A nanobody against an HDOD domain protein

The starting design was a 119-residue nanobody that lay across a strand and the neighboring helices of its target, an HDOD domain family protein from an endosymbiont of Riftia pachyptila. All structures and binding effects described here were computed, and experiments might show otherwise.

Target sequence: MIEVGMKKHILFVDDEPNVLAGLRRSLRTQRAEWQMAFCDGARDALELIDQTHFDAVVTDMRMPGMDGGELLNRLAEKHPDTVRIVLSGHSDQETIMRSVGPAHQYLNKPCEVDVLKRVLARAFSCVSCWAVKRSSR

Starting nanobody: QVQLVESGGGLVQAGGTLKLSCAASGSLSNAVLMAWYRQAPGKQRELVASITSNGRTRYADSVKGRFTISKDNAENTLYLRMNSLKPEDTAVYYCKANYRDGSFLDPYWGQGTQVTVSS

Predicted structure:
């Protein structure tokens, strides 16, 4: 199989600097396969999305100002082919169900790199990869 | 590791003009997006203006027509010229840049400069 050498471009959005730093550290081993951008707010994410193609956006749900649900709604309107994933801590399932309609997948934080890698690989390959993850253990 | 240092803030009367500068320790050729944000006391930080590596700009509605973002790649400096200042423009202004480092694109923030607009 000949690979063209194009990396998947993934945007990670979370307003907590320590979460972004932790993701960056954990994902260092994926540098051969992924281009990765880290944003600390939904407004910055929208500016980057307008300027740069992303294959996936992985966003925290709760953020000041614009939350992850609103971010993904806007992304779905402008870039429907971009994979949309929500990362959230243990939270109210009812709130998640109302807020994640545009998301392809919901995952709990903390999310291990191997889990995130598998979810993204399935989403990139699957035409209809919508799932609402029930509470995890 | 990129450092961003703002300058040019201060006290000015309504209707006045200020020019903010942000000196970057890294080459602006690696900055995919640069921006000015501001935060007034008790409010959330908000985008004021942004500029891409190829010079395309965007502005918040509240400042459009009054503020101008620009950059000087030779000096590694981002600017915000603020005209027709209003008391509601009072805030700490932050320089922000997203720099590419190999497979990573990372956000960097300056420490901020105070702008106070008196009535």
């Amino acid at each position: 199989m000949i690979e063209v050498g194009m990396k998947k471009h993934i945007l990670f959005v979370d307003d907590e600097p320590n979460v972004l730093a932790g993701l960056r550290r954990s994902l260092r081993t994926q540098r051969a396969e992924w281009q990765m951008a880290f944003c600390d707010g939904a407004r910055d994410a929208l500016e980057l999305i307008d300027q740069t193609h992303f294959d996936a956006v992985v966003t925290d749900m709760r953020m000041p100002g614009m939350d992850g649900g609103e971010l993904l709604n806007r992304l779905a309107e402008k870039h429907p082919d971009t994979v949309r994933i929500v990362l959230s801590g243990h939270s109210d399932q009812e709130t998640i169900m109302r807020s994640v309609g545009p998301a392809h997948q919901y995952l709990n934080k903390p999310c291990e790199v191997d889990v995130l890698k598998r979810v993204l690989a399935r989403a990139f390959s699957c035409v209809s990869c919508w799932a609402v993850k029930r509470s995890s253990r | 590791q990129v450092q961003l240092v703002e300058s040019g803030g201060g006290l000015v009367q309504a209707g006045g003009t200020l020019k903010l500068s942000c000196a970057a320790s890294g080459s602006l050729s690696n900055a995919v997006l640069m921006a000015w944000y501001r935060q007034a006391p008790g409010k959330q930080r908000e985008l004021v203006a942004s500029i891409t590596s190829n010079g395309r700009t965007r502005y918040a509605d509240s400042v459009k027509g009054r503020f101008t973002i620009s950059k000087d790649n030779a000096e590694n400096t981002l600017y915000l010229r603020m005209n027709s200042l209003k008391p509601e423009d009072t805030a700490v202004y932050y320089c922000k840049a997203n720099y590419r480092d190999g497979s990573f694109l990372d956000p960097y923030w300056g420490q901020g400069t105070q702008v106070t607009v008196s009535s």

Residues were numbered sequentially along each chain, without an antibody numbering scheme. In CDR3, Ser103 and Leu105 paired their backbones with the target strand at Met36 and Phe38, while Phe104 rested against those residues and the target's Arg24, Arg28 and Arg31. On an acidic stretch of the target, Asp40 and Asp44 formed salt bridges with the nanobody's Lys96, as did Glu47 and Asp50 with its Arg58. Each mutant was made from and compared with the best design so far, called the baseline.

Tyrosine in place of Arg100, with proline in place of Asp101, was predicted to be severely damaging. The original CDR3 residues had made a hydrogen bond to target Gln35 and a salt bridge with target Arg24, respectively. The mutant could not be placed reliably, so the effects of lost contacts and a stiffer loop could not be separated.

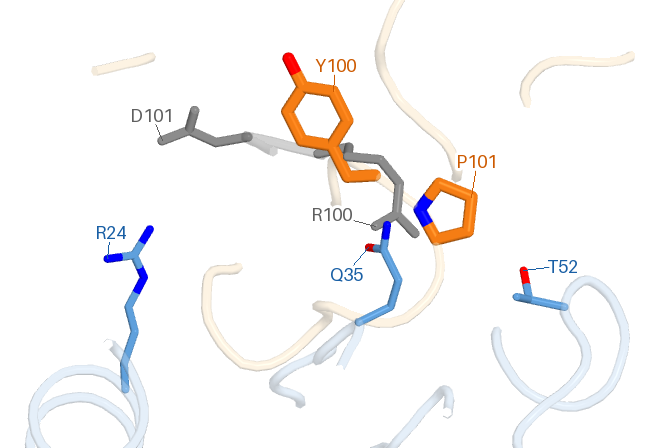
Tyrosine for Arg100 and proline for Asp101, overlaid on the baseline pose near target Arg24 and Gln35, with old side chains gray, new ones orange and target residues blue. Here and below, any dashes link polar atoms that lie close in one sampled model; a bond that most other predictions lack is treated as absent in the text.

Tryptophan in place of Phe104 and serine in place of Pro107 were together computed to be highly unfavorable. Both original residues had leaned on target Phe38. No dependable binding geometry emerged, leaving crowding by the larger ring and loosening of the loop as conjectures.

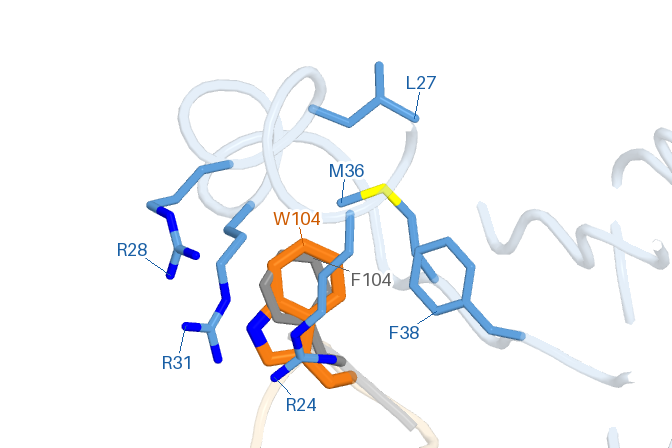
Tryptophan for Phe104, among target Arg24, Arg28, Arg31, Met36 and Phe38.

A mutant with tryptophan in place of Ser103 and phenylalanine in place of Leu105 was predicted to be very damaging. Besides pairing with the strand, the serine had hydrogen-bonded to target Lys7 and Arg31, and the leucine had touched target Ala37 and Leu48. Two aromatic rings may have been too bulky here, but the modelled complex was too uncertain to tell.

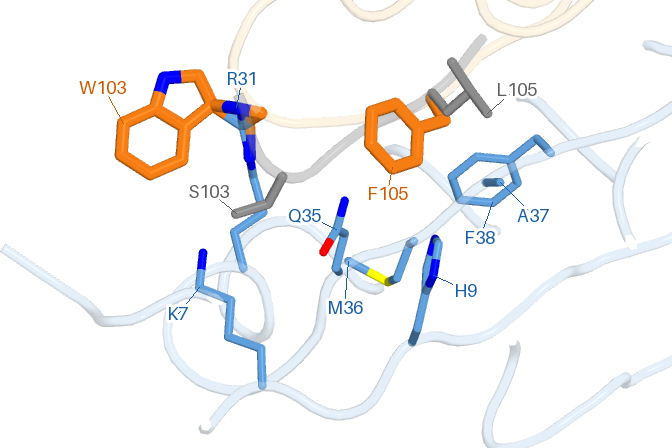
Tryptophan for Ser103 and phenylalanine for Leu105, near target Lys7, Arg31 and Ala37.

Leucine in place of Ser29, with threonine in place of Leu105, was predicted to be advantageous. Position 29 in CDR1 had no lasting target contact before or after. Thr105 kept the backbone pairing and the contact with target Ala37 but no longer reached Leu48. Elsewhere, the nanobody's Val32 gained a backbone hydrogen bond to target Gln51, while its Asp101 lost the salt bridge to Arg24. Threonine's preference for extended backbones may have helped, although neither substitution was tested alone. Both entered the baseline.

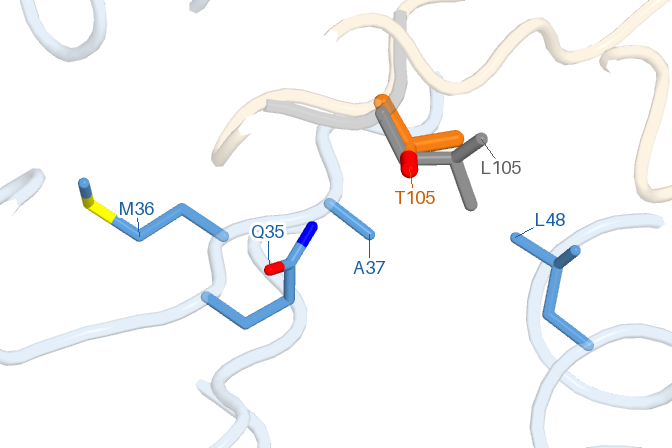
Threonine for Leu105, beside target Met36, Ala37 and Leu48.

Glycine in place of Asn98 and alanine in place of Pro107 were computed to be strongly unfavorable as a pair. The asparagine had rested on target Leu48, and the proline on target Phe38 and Asp40. Both substitutions would free the backbone, possibly unsettling CDR3, but there was no trustworthy structure to inspect.

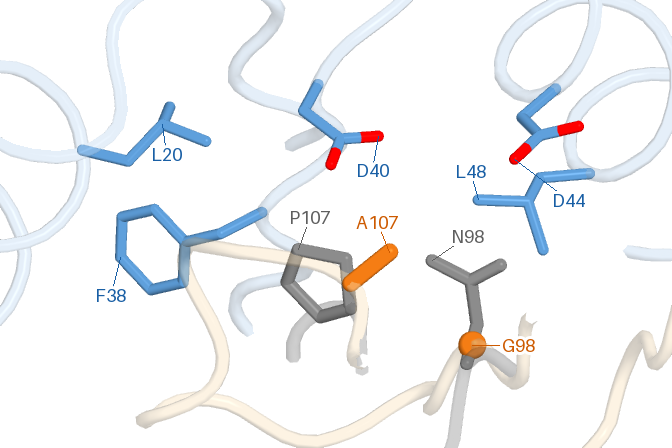
Glycine for Asn98 and alanine for Pro107, overlaid on the baseline pose near target Phe38, Asp40 and Leu48.

Arginine in place of Ser50, combined with tyrosine in place of Asn98, was computed to be favorable. In CDR2, the serine had only grazed target Glu47, whereas the arginine lay along Arg43, Asp44 and Glu47 and formed a salt bridge with Asp44. Tyr98 kept the contact with target Leu48, extended onto Cys39 and Asp44, and hydrogen-bonded to Asp40 and Asp44. Longer side chains able to donate hydrogen bonds appeared to suit this acidic surface, and both were carried into the baseline.

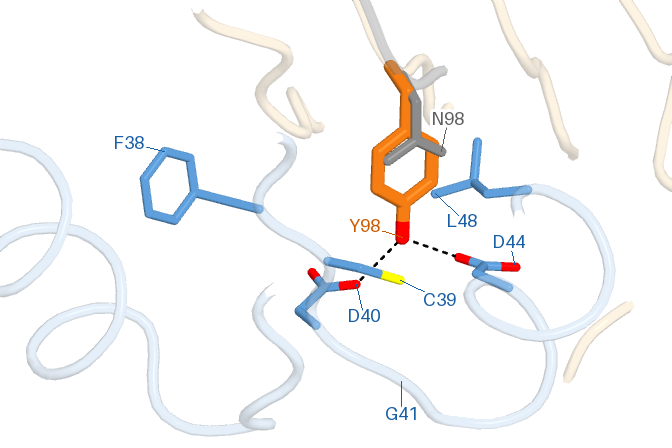
Tyrosine for Asn98, near target Cys39, Asp40, Asp44 and Leu48.

Aspartate in place of Phe104 and tryptophan in place of Asp106 were predicted to be tolerated, without a gain that would change the baseline. Asp104 gave up target Arg28 and Met36 but formed salt bridges with Arg24 and Arg31. Trp106 lost its predecessor's salt bridge and spread over target Leu20, Ala21, Arg24 and Phe38. The loop still offered an acid and an aromatic ring to this basic, partly nonpolar patch, which may explain the even trade.

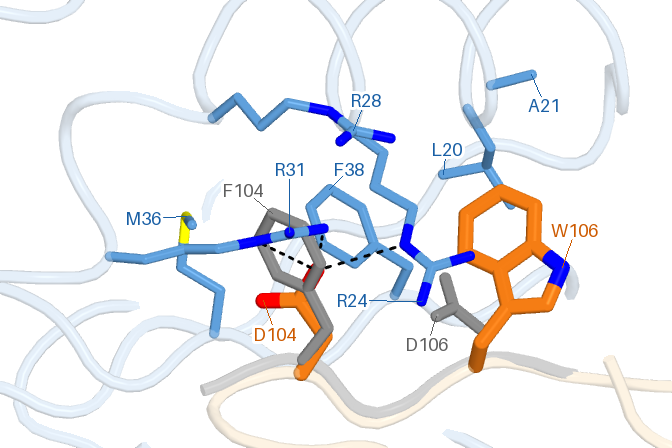
Aspartate for Phe104 and tryptophan for Asp106, near target Leu20, Arg24, Arg31 and Phe38.

With asparagine in place of Ser103 and isoleucine in place of Thr105, predicted binding was essentially unchanged, and the baseline stood. Asn103 preserved the hydrogen bonds to target Lys7 and the Arg31 backbone while adding contact with Gln35. Ile105 paired with the strand as threonine had, consistent with recognition resting largely on the backbone there.

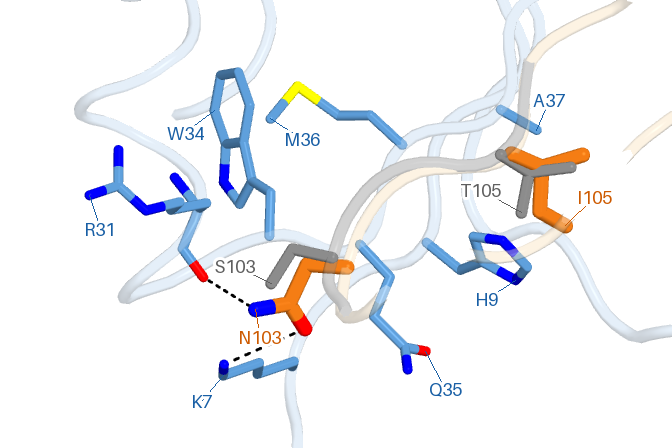
Asparagine for Ser103 and isoleucine for Thr105, near target Lys7, Arg31, Gln35 and Ala37.

Lysine in place of Arg100, together with isoleucine in place of Thr105, was computed to be neutral and was not retained. Either basic residue merely brushed target Gln35, and isoleucine reproduced the threonine's contacts, so little changed at the interface.

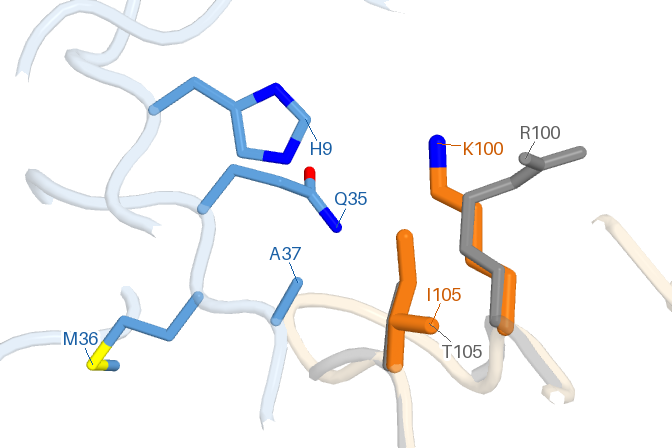
Lysine for Arg100 and isoleucine for Thr105, beside target Gln35, Met36 and Ala37.

Tyrosine in place of Leu33 and tryptophan in place of Phe104 were jointly predicted to be damaging. Trp104 touched the same target residues as phenylalanine. In CDR1, Tyr33 gained a hydrogen bond to target Asp44 but lost the leucine's contact with Leu48, and the nanobody's Arg50 switched its salt bridge from Asp44 to Glu47. The tyrosine may have displaced the arginine, though a cost from tryptophan could not be excluded.

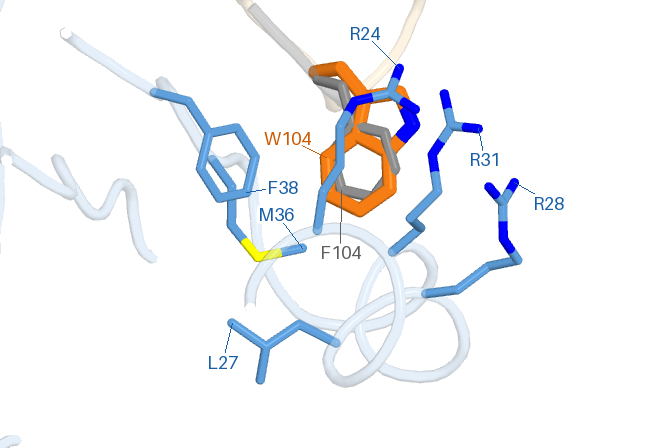
Tryptophan for Phe104, with target Arg24, Arg28, Arg31, Met36 and Phe38.

The combination of proline in place of Leu33 and aspartate in place of Thr52 was computed to be highly unfavorable. Pro33 touched target Leu48 and Gln51 but relinquished Asp44 and Glu47. Asp52 kept target Gln51 and lost Glu47, and the backbone hydrogen bond from the nanobody's Val32 disappeared. Proline may have distorted CDR1, and the new carboxylate may have been repelled by the acidic helix.

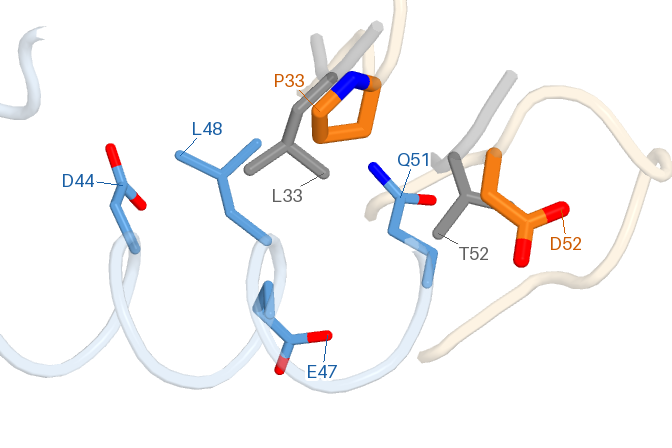
Proline for Leu33 and aspartate for Thr52, facing target Asp44, Glu47, Leu48 and Gln51.

Tyrosine in place of Arg50, with glutamine in place of Phe104, was predicted to be tolerated, leaving the baseline as it was. Tyr50 covered the same target residues as arginine, exchanging the salt bridge for hydrogen bonds to Asp44 and the backbone of Arg43 and Asp44. Gln104 retained only target Arg31 and Phe38. In this combination, neither the charge at 50 nor the ring at 104 seemed essential.

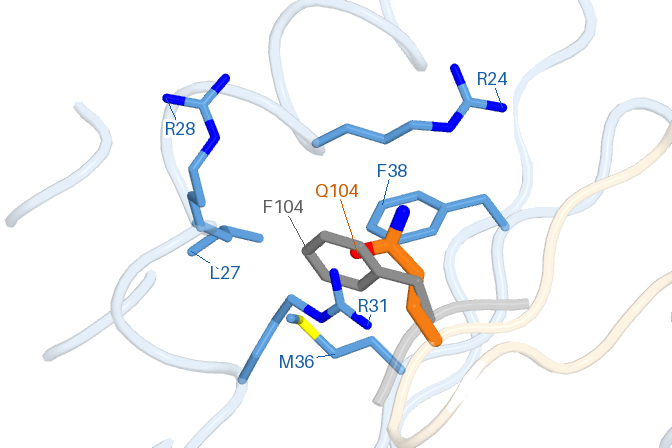
Glutamine for Phe104, near target Arg24, Arg31 and Phe38.

When tyrosine in place of Arg50 was paired with aspartate in place of Ser103, the computed effect was neutral, and neither was kept. Tyr50 again hydrogen-bonded to the target helix. Asp103 maintained the strand pairing and formed a salt bridge with target Lys7, perhaps offsetting its lost hydrogen bond to the Arg31 backbone.

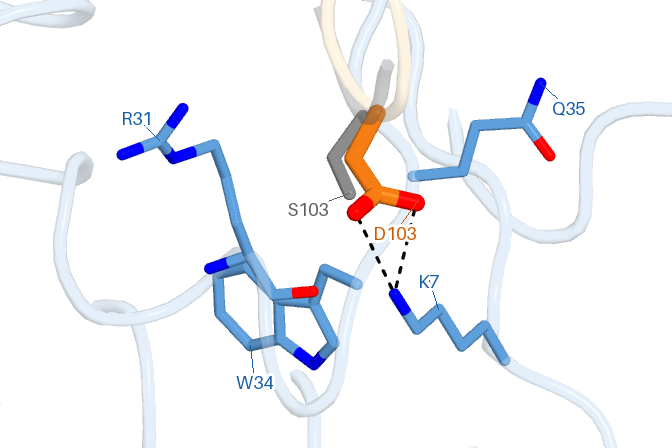
Aspartate for Ser103, beside target Lys7, Arg31, Trp34 and Gln35.

Asparagine in place of Tyr98 and valine in place of Thr105 were computed to be unfavorable. Valine preserved the threonine's contacts, but Asn98 only skimmed the surface and lacked the hydrogen bonds to target Asp40 and Asp44. The nanobody's Arg50 also lost its packing against target Arg43 and Asp44. These changes pointed to position 98 as the likelier cause, without isolating it.

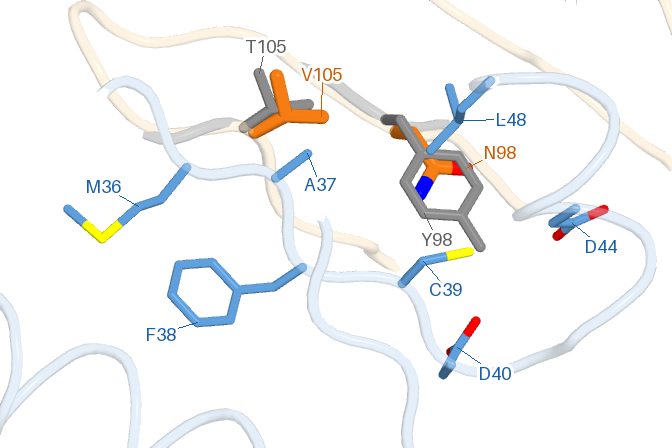
Asparagine for Tyr98 and valine for Thr105, near target Ala37, Asp40, Asp44 and Leu48.

Tyrosine in place of Lys96, with glutamate in place of Phe104, was predicted to be severely damaging. The lysine had bridged target Asp40 and Asp44, and the phenylalanine had occupied the arginine-rich patch. No credible arrangement was found for the mutant. Because aspartate and glutamine had been accommodated at 104 in other combinations, loss of the lysine was the more plausible explanation.

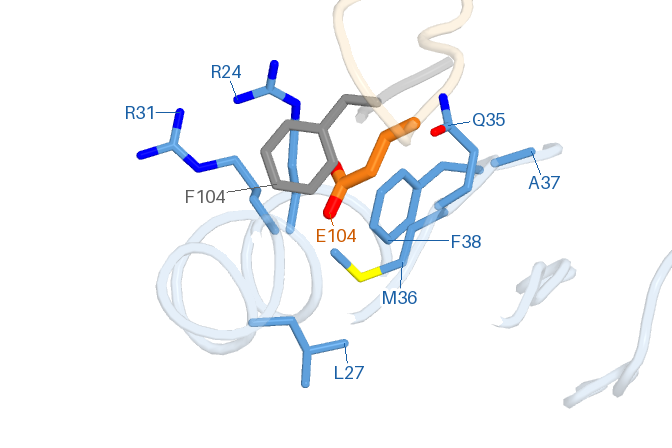
Glutamate for Phe104, overlaid on the baseline pose near target Arg24, Arg31, Met36 and Phe38.

A mutant carrying leucine in place of Arg50 and tryptophan in place of Tyr98 was computed to be strongly unfavorable. Leu50 reached only target Glu47 and made no salt bridge. Trp98 kept the tyrosine's packing but hydrogen-bonded to the backbone of target Phe38 instead of to Asp40 and Asp44. Packing alone probably could not replace polar partners for those carboxylates.

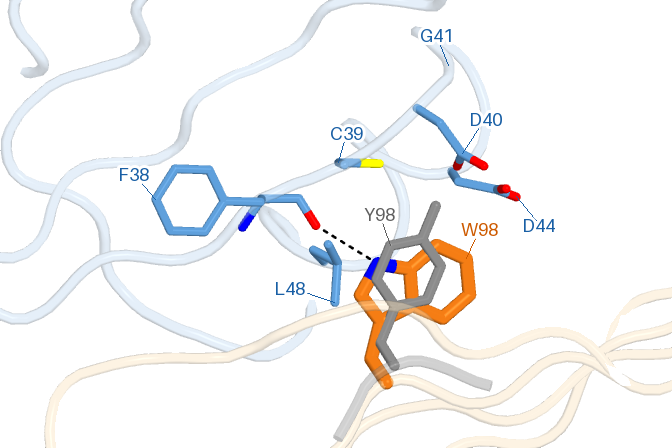
Tryptophan for Tyr98, near target Phe38, Asp40, Asp44 and Leu48.

The best design overall carried leucine in place of Ser29, arginine in place of Ser50, tyrosine in place of Asn98 and threonine in place of Leu105. It was computed to be far more favorable than the start, with a confidently modelled interface.

Final nanobody: QVQLVESGGGLVQAGGTLKLSCAASGSLLNAVLMAWYRQAPGKQRELVARITSNGRTRYADSVKGRFTISKDNAENTLYLRMNSLKPEDTAVYYCKAYYRDGSFTDPYWGQGTQVTVSS

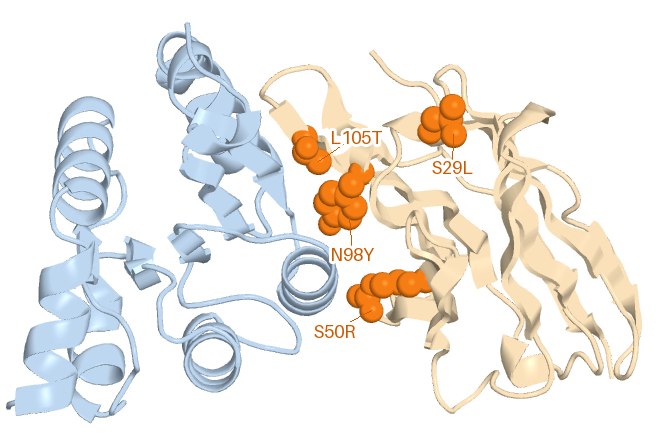
The final complex, with the target pale blue, the nanobody pale orange and side chains that differ from the start as orange spheres.

Taken together, the predictions favored a binder that supplied positive charge and hydrogen-bond donors to the target's Asp40 and Asp44: lysine at 96, tyrosine at 98, and arginine or tyrosine at 50. The nanobody's Leu33, Thr52 and Arg58 covered the adjoining helix. The predictions also favored backbone pairing with target Met36 and Phe38, supported by a small polar residue at binder position 103, threonine or isoleucine at 105, and the retained proline at 107. The target's arginine-rich patch was more permissive, accepting phenylalanine at binder position 104 or, alongside other substitutions, aspartate or glutamine. The changes to avoid, each seen only within a pair, were removing partners of the target's aspartates, adding an acid opposite the acidic helix, replacing Leu33 with tyrosine or proline, placing larger aromatic side chains at 103 to 105, and adding or removing prolines in CDR3.